The target is a DUF1569 domain-containing protein from an unclassified Maribacter, possibly just one domain of it: MSEKEIHDFFDRIDTLAANTKPMFGKMNVNQMICHCTDQIRLALNTIRAEEYGGLTSKEVMVLSSAGKTVPVAKGLGQVEGGGTQPTHFRNDVVLLKQHILEFSQLDNDFVCGPHPYFGQLNKAKWTRITEYHLNYHLSQFNV

The starting binder is a nanobody (VHH): QVQLQESGGGLVQPGGSLRLSCAASGTDLKIYLEGWYRQAPGKERELVASIYLGNRTKYAESVEGRFTISRDNVKNTLYLQMNSLKPEDTAMYYCRDRIFNSWGQGTQVTVSS

This is the structural model for those sequences.
């Protein structure tokens, strides 16, 4: 993730307030922040999903290219009470930003955790997924 | 919570130099002191200099070649060396942390003969 991309994501995140409403979907803004953090934690190999391979990579790519929601990995669904639980909004934003920085500063040969649907990915591929995922959810909240 | 304290401003003649410091305190968490901004009376706050994670720097065109930004991550301190100062550099100078989205209270720089 380039330095310009990090700053651009931080600027978008910084426009969010604790009461910002989504344009679609069931997550509140705090849940969305924690959801984005959990995807980075999967890449960092600091958390695991409950299930892997529930969709093929082709199925995920078809959903993504159609602009449709890819199902959240089992055990990580915020609306179902899974994943990293929201705390104070400002603290959860700090944690997300710190995860973005930590991931971005990893060496290209860092051994990332597996993706629940794509399996083993190198840092470059995880980076593209993370950029897409952040853009998707920030856009979901009109920022 | 993080607290940012700017210092090193003052009154200087055109052509003079100043070195600004921004010290961060109040947290054990990592912060990201990304740059210096300034605001002259009646104007909008503008970016002066940025320092990125890999220590790559970027400057506003009006200060390039005259100002140098640096960061000490051990001390959580950001610096701005300002050389060849001009009256148009007169402003309140602020540092910024991107993690907590925090600003300091500012330090005044006045360049006047």
């Amino acid at each position: 993730m380039s330095e310009k991309e990090i700053h651009d994501f931080f600027d978008r995140i910084d426009t969010l307030a604790a009461n910002t409403k989504p344009m679609f979907g069931k997550m509140n803004v705090n849940q969305m922040i924690c959801h984005c953090t959990d995807q980075i934690r999967l890449a960092l190999n600091t958390i695991r999903a409950e299930e892997y391979g529930g969709l093929t990579s082709k199925e995920v790519m078809v959903l993504s290219s159609a602009g449709k929601t890819v199902p959240v990995a089992k055990g990580l669904g915020q609306v179902e009470g899974g994943g990293t639980q929201p705390t104070h909004f400002r603290n959860d934003v700090v944690l997300l930003k710190q995860h973005i920085l930590e991931f971005s500063q990893l060496d290209n040969d860092f051994v990332c955790g597996p993706h629940p649907y794509f399996g083993q990915l190198n840092k470059a591929k995880w980076t593209r997924i993370t950029e897409y995922h952040l853009n998707y959810h920030l856009s979901q909240f009109n920022v | 919570q993080v607290q940012l304290q700017e210092s090193g401003g003052g009154l200087v003649q055109p052509g003079g130099s100043l070195r600004l410091s921004c010290a961060a305190s109040g947290t054990d968490l990592k912060i990201y002191l990304e740059g210096w901004y300034r605001q002259a009376p009646g104007k909008e706050r503008e970016l002066v200099a940025s320092i990125y994670l890999g220590n790559r720097t970027k400057y506003a065109e009006s200060v390039e070649g005259r100002f140098t930004i640096s960061r000490d991550n051990v001390k959580n301190t950001l610096y701005l060396q300002m050389n060849s100062l001009k009256p148009e550099d007169t402003a309140m100078y602020y540092c910024r942390d991107r993690i907590f989205n925090s600003w300091g209270q500012g330090t005044q720089v006045t360049v006047s003969s």

The site spans two helical stretches of the target. One supplies Glu3, His7, Phe10 and the acidic pair Asp11 and Asp14; the other supplies Val94, Lys97, Gln98, Leu101 and Gln105. The nanobody starts with all three CDR loops against this surface. Numbering runs sequentially along each chain and follows no antibody scheme. However plausible they look, all structures and binding effects here are predicted, not measured. Each candidate is built on the best design so far, the template, and compared with it.

The first candidate carries Lys58→Leu in CDR2, where the lysine has no lasting contact with the target. The result is a predicted gain, and Leu58 enters the template. The leucine finds no regular partner in this pose either, so the contacts do not explain the improvement.

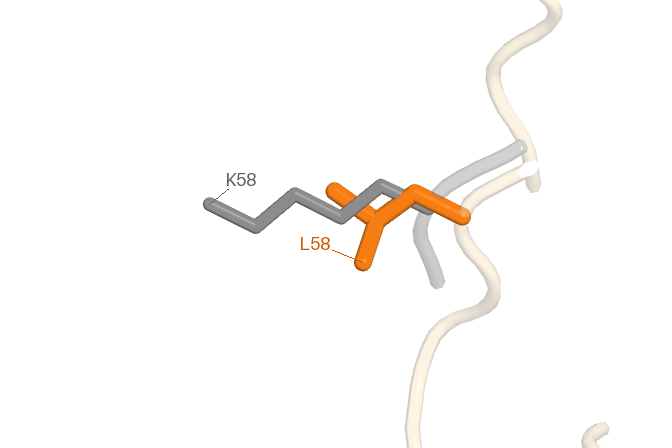
Lys58→Leu, with the old side chain gray and the new one orange; target residues are blue in close-ups, but none is near enough to appear here. In every panel, a dashed line is a polar contact in that particular model; the text goes by what most predictions agree on, which may be fewer bonds.

Also in CDR2, Tyr52→Leu replaces a ring that lies against target Glu3 and His7. This candidate is a poorer predicted binder. Leucine reaches the same residues, but binder Tyr32 loses its hydrogen bond and packing with target His7, despite some gains elsewhere. In this pose, the larger ring may help organize the binder around that histidine.

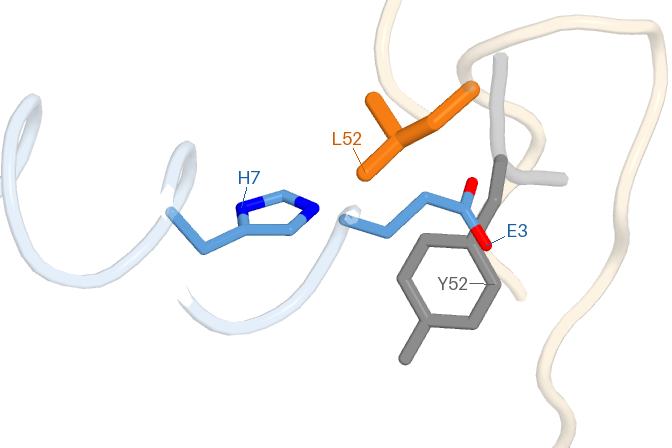
Tyr52→Leu beside target Glu3 and His7.

In CDR3, Asn101→His changes a small amide that rests against target Asp14. The predicted loss is large. No reliable pose emerges, so there are no new contacts to read; the ring may simply be a poor fit for the space.

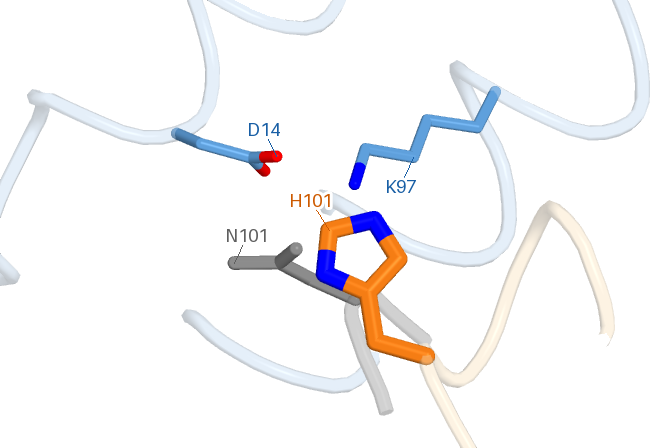
Asn101→His with target Asp14 and Lys97.

Arg98→Ser shortens a CDR3 side chain that forms a salt bridge with target Asp11, lies against Phe10 and hydrogen-bonds to the backbone of His7. It is predicted to weaken binding greatly. Serine retains only the hydrogen bond from its own backbone to target Lys97, and binder Tyr32 also leaves target His7 and Leu101. Arginine probably suits this spot because its long stem can cover an aromatic ring while its charged tip reaches a carboxylate.

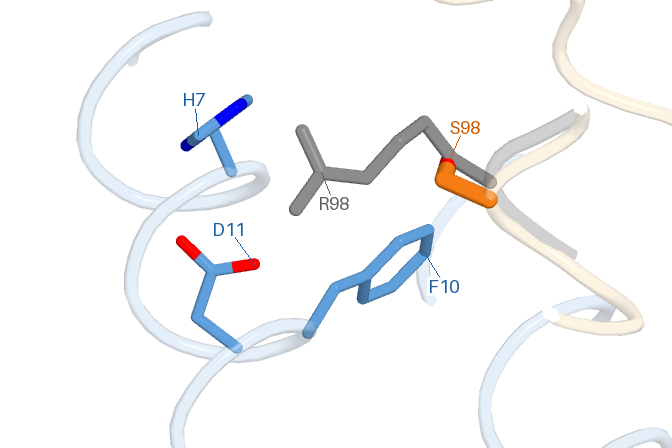
Arg98→Ser facing target His7, Phe10 and Asp11.

Tyr52→Ala cuts the CDR2 side chain that touches target Glu3 and His7 down to a methyl group. The predicted effect is negative. Alanine still meets Glu3 but no longer reaches His7. Taken with the leucine result, this suggests that the current pose benefits from tyrosine's broad surface here.

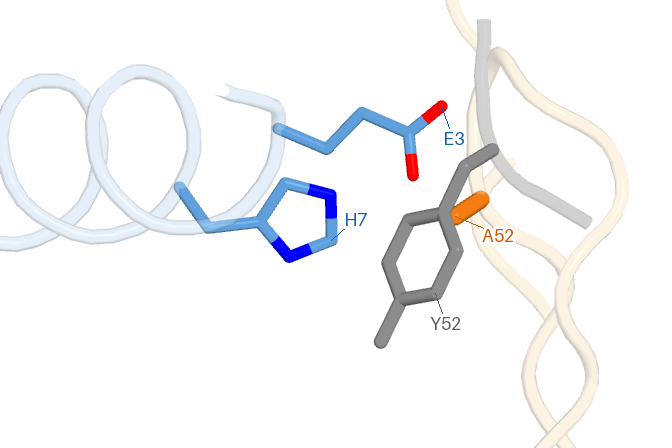
Tyr52→Ala next to target Glu3 and His7.

The next candidate has Ile99→Thr in CDR3, where isoleucine nestles among target Phe10, Lys97, Gln98 and Leu101. It is a much poorer predicted binder. Threonine only grazes target Val94, Lys97, Gln98 and Leu101, and the Phe10 contact disappears. Both side chains are β-branched, so the likely trouble is the smaller size and the hydroxyl on a largely nonpolar patch.

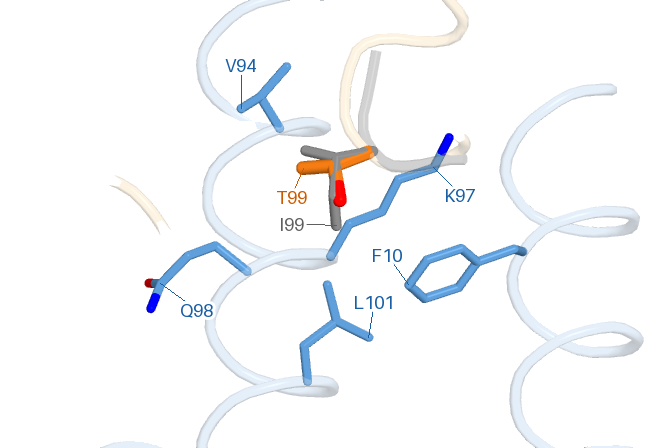
Ile99→Thr among target Phe10, Val94, Lys97, Gln98 and Leu101.

Tyr32→His in CDR1 comes together with Tyr52→Ser and Arg56→Tyr in CDR2. In the template, Tyr32 hydrogen-bonds to target His7 and touches both it and Leu101, Tyr52 covers target Glu3 and His7, and Arg56 pairs with the charge of Glu3. The combination brings a large predicted loss. The binder cannot be placed with confidence. Removing both tyrosines and a salt bridge may undermine this end of the interface, but no single change can be blamed.

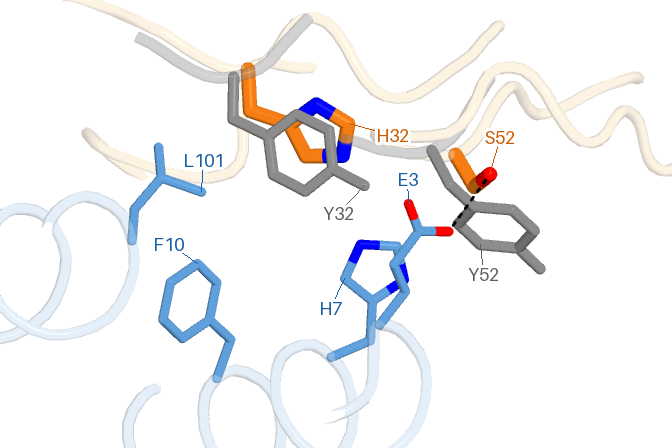
Tyr32→His and Tyr52→Ser with target Glu3, His7, Phe10 and Leu101.

Arg96→Met removes the charge from a CDR3 residue that only brushes target Asp11. Binding is predicted to weaken sharply. Methionine makes no persistent contact, binder Tyr32 lets go of target His7, and binder Arg98 ends up near the like charge of target Lys97. Arg96 may matter more than its light contact suggests, by complementing the acidic patch or holding the loop in shape.

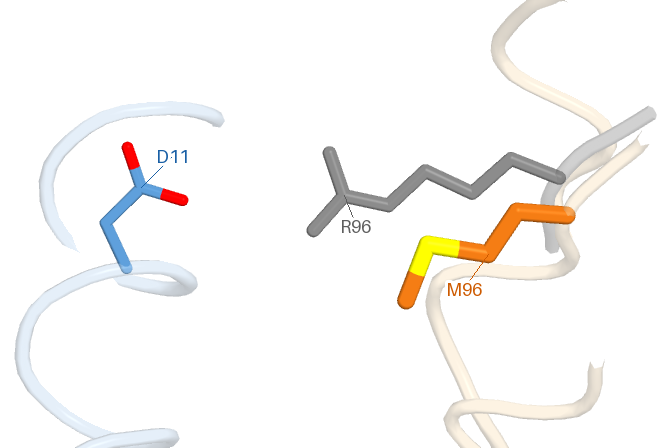
Arg96→Met near target Asp11.

With Asn101→Asp, the CDR3 amide lying against target Asp14 becomes a carboxylate of almost the same shape. The predicted effect is strongly negative, and the pose is too uncertain to interpret. Repulsion from Asp14 is a reasonable guess. Since histidine also fares badly, the position may need to be both small and neutral.

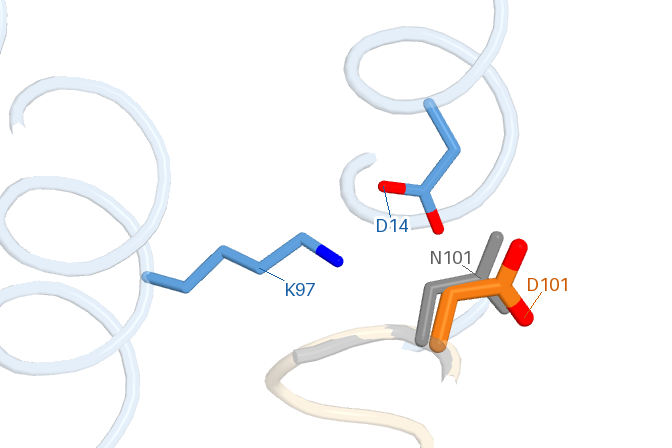
Asn101→Asp, laid onto the template's pose, with target Asp14 and Lys97.

Phe100→Tyr adds a hydroxyl to the CDR3 ring that sits on target Val94. This is a better predicted binder, and it becomes the template. The ring stays on Val94 while contacts change around it. Binder Asp28 gains a hydrogen bond to target Gln98, binder Lys30 settles against the same glutamine, and binder Arg98 forms a salt bridge with target Asp14. Others lapse, including that of binder Asn101 with Asp14. The hydroxyl has no evident target partner, so the benefit may come from a subtle reseating of the loops.

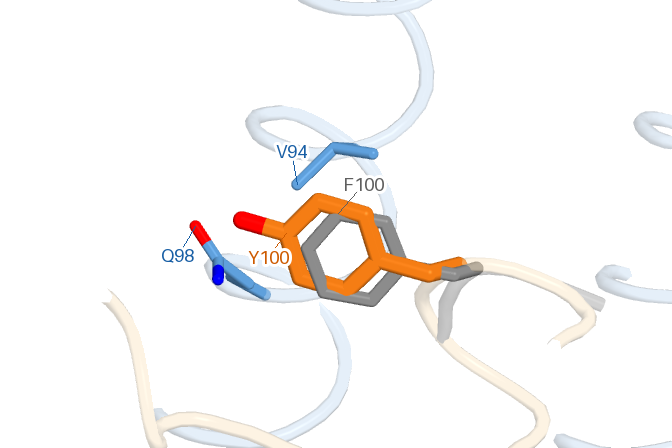
Phe100→Tyr beside target Val94 and Gln98.

Another candidate combines Lys30→Ser and Glu34→Asp in CDR1 with Arg98→Ser in CDR3. Lys30 meets target Gln98 through packing and a backbone hydrogen bond, and Glu34 touches target His7. Arg98 now bridges target Asp11 and Asp14 as well as contacting Phe10 and Lys97. A large predicted loss follows, with no dependable pose. Arg98→Ser was damaging alone and could account for it, which leaves the effects of the CDR1 changes unknown.

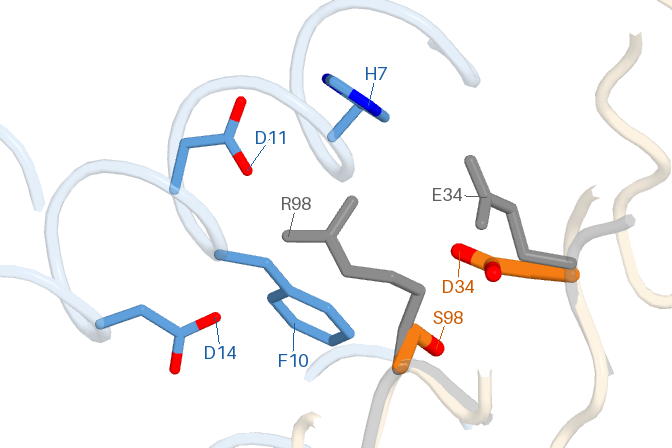
Arg98→Ser and Glu34→Asp with target His7, Phe10, Asp11 and Asp14.

Ile99→Val takes one carbon off the CDR3 side chain that, in this template, touches target Phe10, Lys97 and Gln98. The change is predicted to weaken binding. Valine rests on target Val94 instead, and binder Asp28 and Lys30 lose their hold on target Gln98. Being hydrophobic is apparently not enough here; isoleucine's extra reach seems to count too.

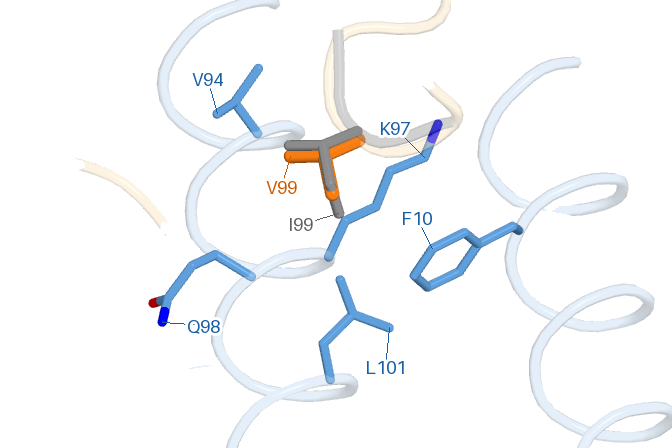
Ile99→Val among target Phe10, Val94, Lys97, Gln98 and Leu101.

Tyr32→Asn, Tyr52→Leu and Leu53→Gly together reduce the bulk of CDR1 and CDR2. Both tyrosines lie against target His7, with Tyr32 hydrogen-bonded to it and Tyr52 also touching target Glu3, while Leu53 contacts target Leu101. The set is predicted to strengthen binding, and all three changes pass into the template.

The binder shifts on the target. Its Leu52 now lies against target Leu101 and Gln105, while Asn32 only skims the former and Gly53 the latter. Binder Leu33, itself unchanged, comes into contact with target His7, Phe10 and Leu101, and the links from binder Asp28 and Lys30 to target Gln98 are lost. Smaller side chains plausibly let Leu33 reach the hydrophobic center of the site. The credit belongs to the set: Tyr52→Leu alone was a predicted loss, so its value seems to depend on its neighbors and the pose.

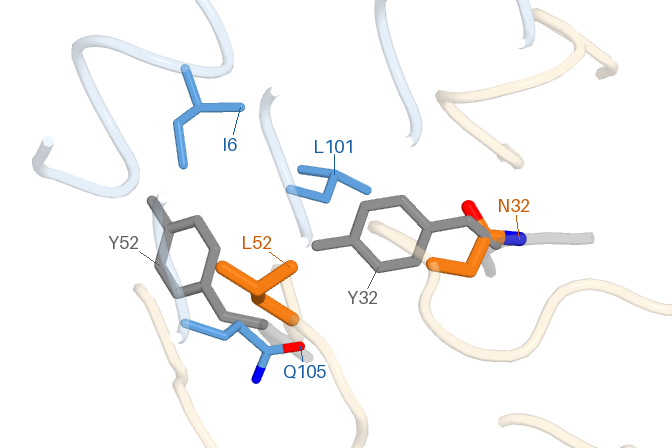
Tyr52→Leu and Tyr32→Asn, with the old binder laid onto the new pose, near target Ile6, Leu101 and Gln105.

Asn32→Gln in CDR1 is then combined with Arg98→Tyr and Tyr100→Ile in CDR3. Asn32 scarcely reaches target Leu101, and Tyr100 sits on target Val94. Arg98 contacts target His7, Phe10 and Lys97 and forms salt bridges with Asp11 and Asp14. The outcome is a predicted loss. Tyr98 preserves the hydrogen bonds and packing but cannot make the salt bridges, Ile100 only grazes Val94, and Gln32 remains marginal. Lost charge pairing and looser packing are both likely contributors, though this candidate cannot separate them.

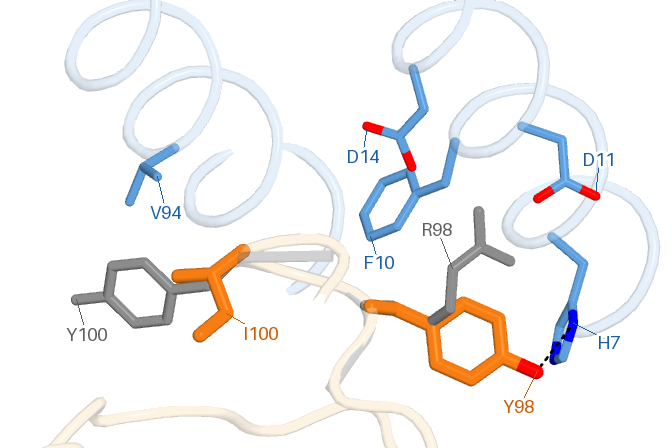
Arg98→Tyr and Tyr100→Ile with target His7, Phe10, Asp11, Asp14 and Val94.

Ser50→Thr adds a methyl group to a CDR2 residue that hydrogen-bonds to target His7 in the shifted pose. This makes a far poorer predicted binder. Threonine presses against His7 and hydrogen-bonds to target Glu3 instead. Binder Arg56 loses its salt bridge and packing with Glu3, and binder Arg96 loses its salt bridge with target Asp11. The extra branch probably redirects the hydroxyl and disturbs the surrounding polar network.

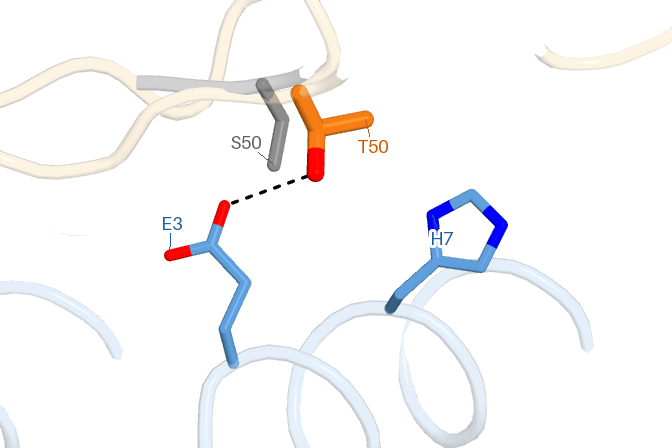
Ser50→Thr beside target Glu3 and His7.

Ile99→Gln puts a longer, polar side chain where the CDR3 isoleucine contacts target Val94, Lys97, Gln98 and Leu101. The predicted effect is negative and large. The pose moves, leaving the glutamine in only glancing contact with Val94 and Lys97. As with threonine, a polar group seems ill suited to a patch that offers mostly hydrocarbon surface.

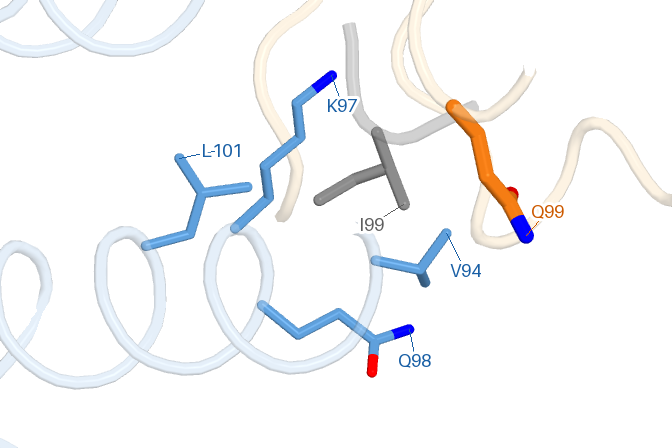
Ile99→Gln with target Val94, Lys97, Gln98 and Leu101.

The best design overall carries Tyr32→Asn, Tyr52→Leu, Leu53→Gly, Lys58→Leu and Phe100→Tyr. It is a far better predicted binder than the starting nanobody, and its interface is modelled with confidence. Its sequence is: QVQLQESGGGLVQPGGSLRLSCAASGTDLKINLEGWYRQAPGKERELVASILGGNRTLYAESVEGRFTISRDNVKNTLYLQMNSLKPEDTAMYYCRDRIYNSWGQGTQVTVSS

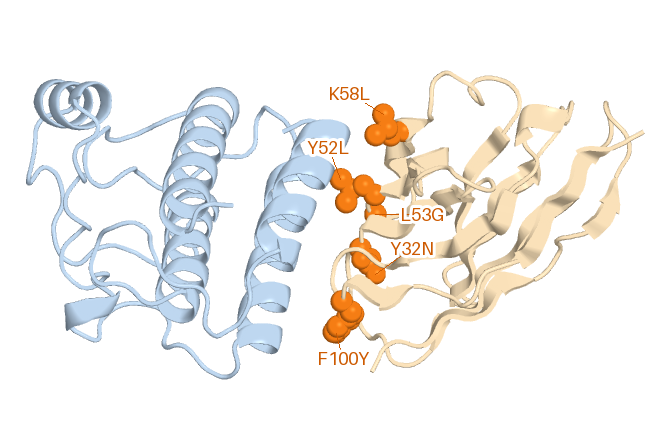
The final complex, with the target pale blue, the binder pale orange and the side chains that differ from the start as orange spheres.

Against this target, the predictions favor a hydrophobic center flanked by positive charge. Binder Leu33 covers target His7, Phe10 and Leu101, while binder Ile99 fits against target Val94, Lys97, Gln98 and Leu101. Binder Ile31 and Leu52 add to the packing on that leucine, and tyrosine is the preferred residue of those tried at position 100, over target Val94. On one flank, binder Arg96 and Arg98 pair with target Asp11 and Asp14, with the binder's small, neutral Asn101 alongside. On the other, binder Arg56 pairs with target Glu3, binder Leu58 now lies against target Glu3 and Lys4, and binder Ser50 hydrogen-bonds to target His7, which framework Leu47 also touches.

The predictions argue against removing either CDR3 arginine, making binder position 99 shorter or polar, adding a branch at position 50, or placing histidine or aspartate at 101. They favor smaller residues at binder positions 32, 52 and 53 as the combination of asparagine, leucine and glycine, and disfavor trimming position 52 on its own.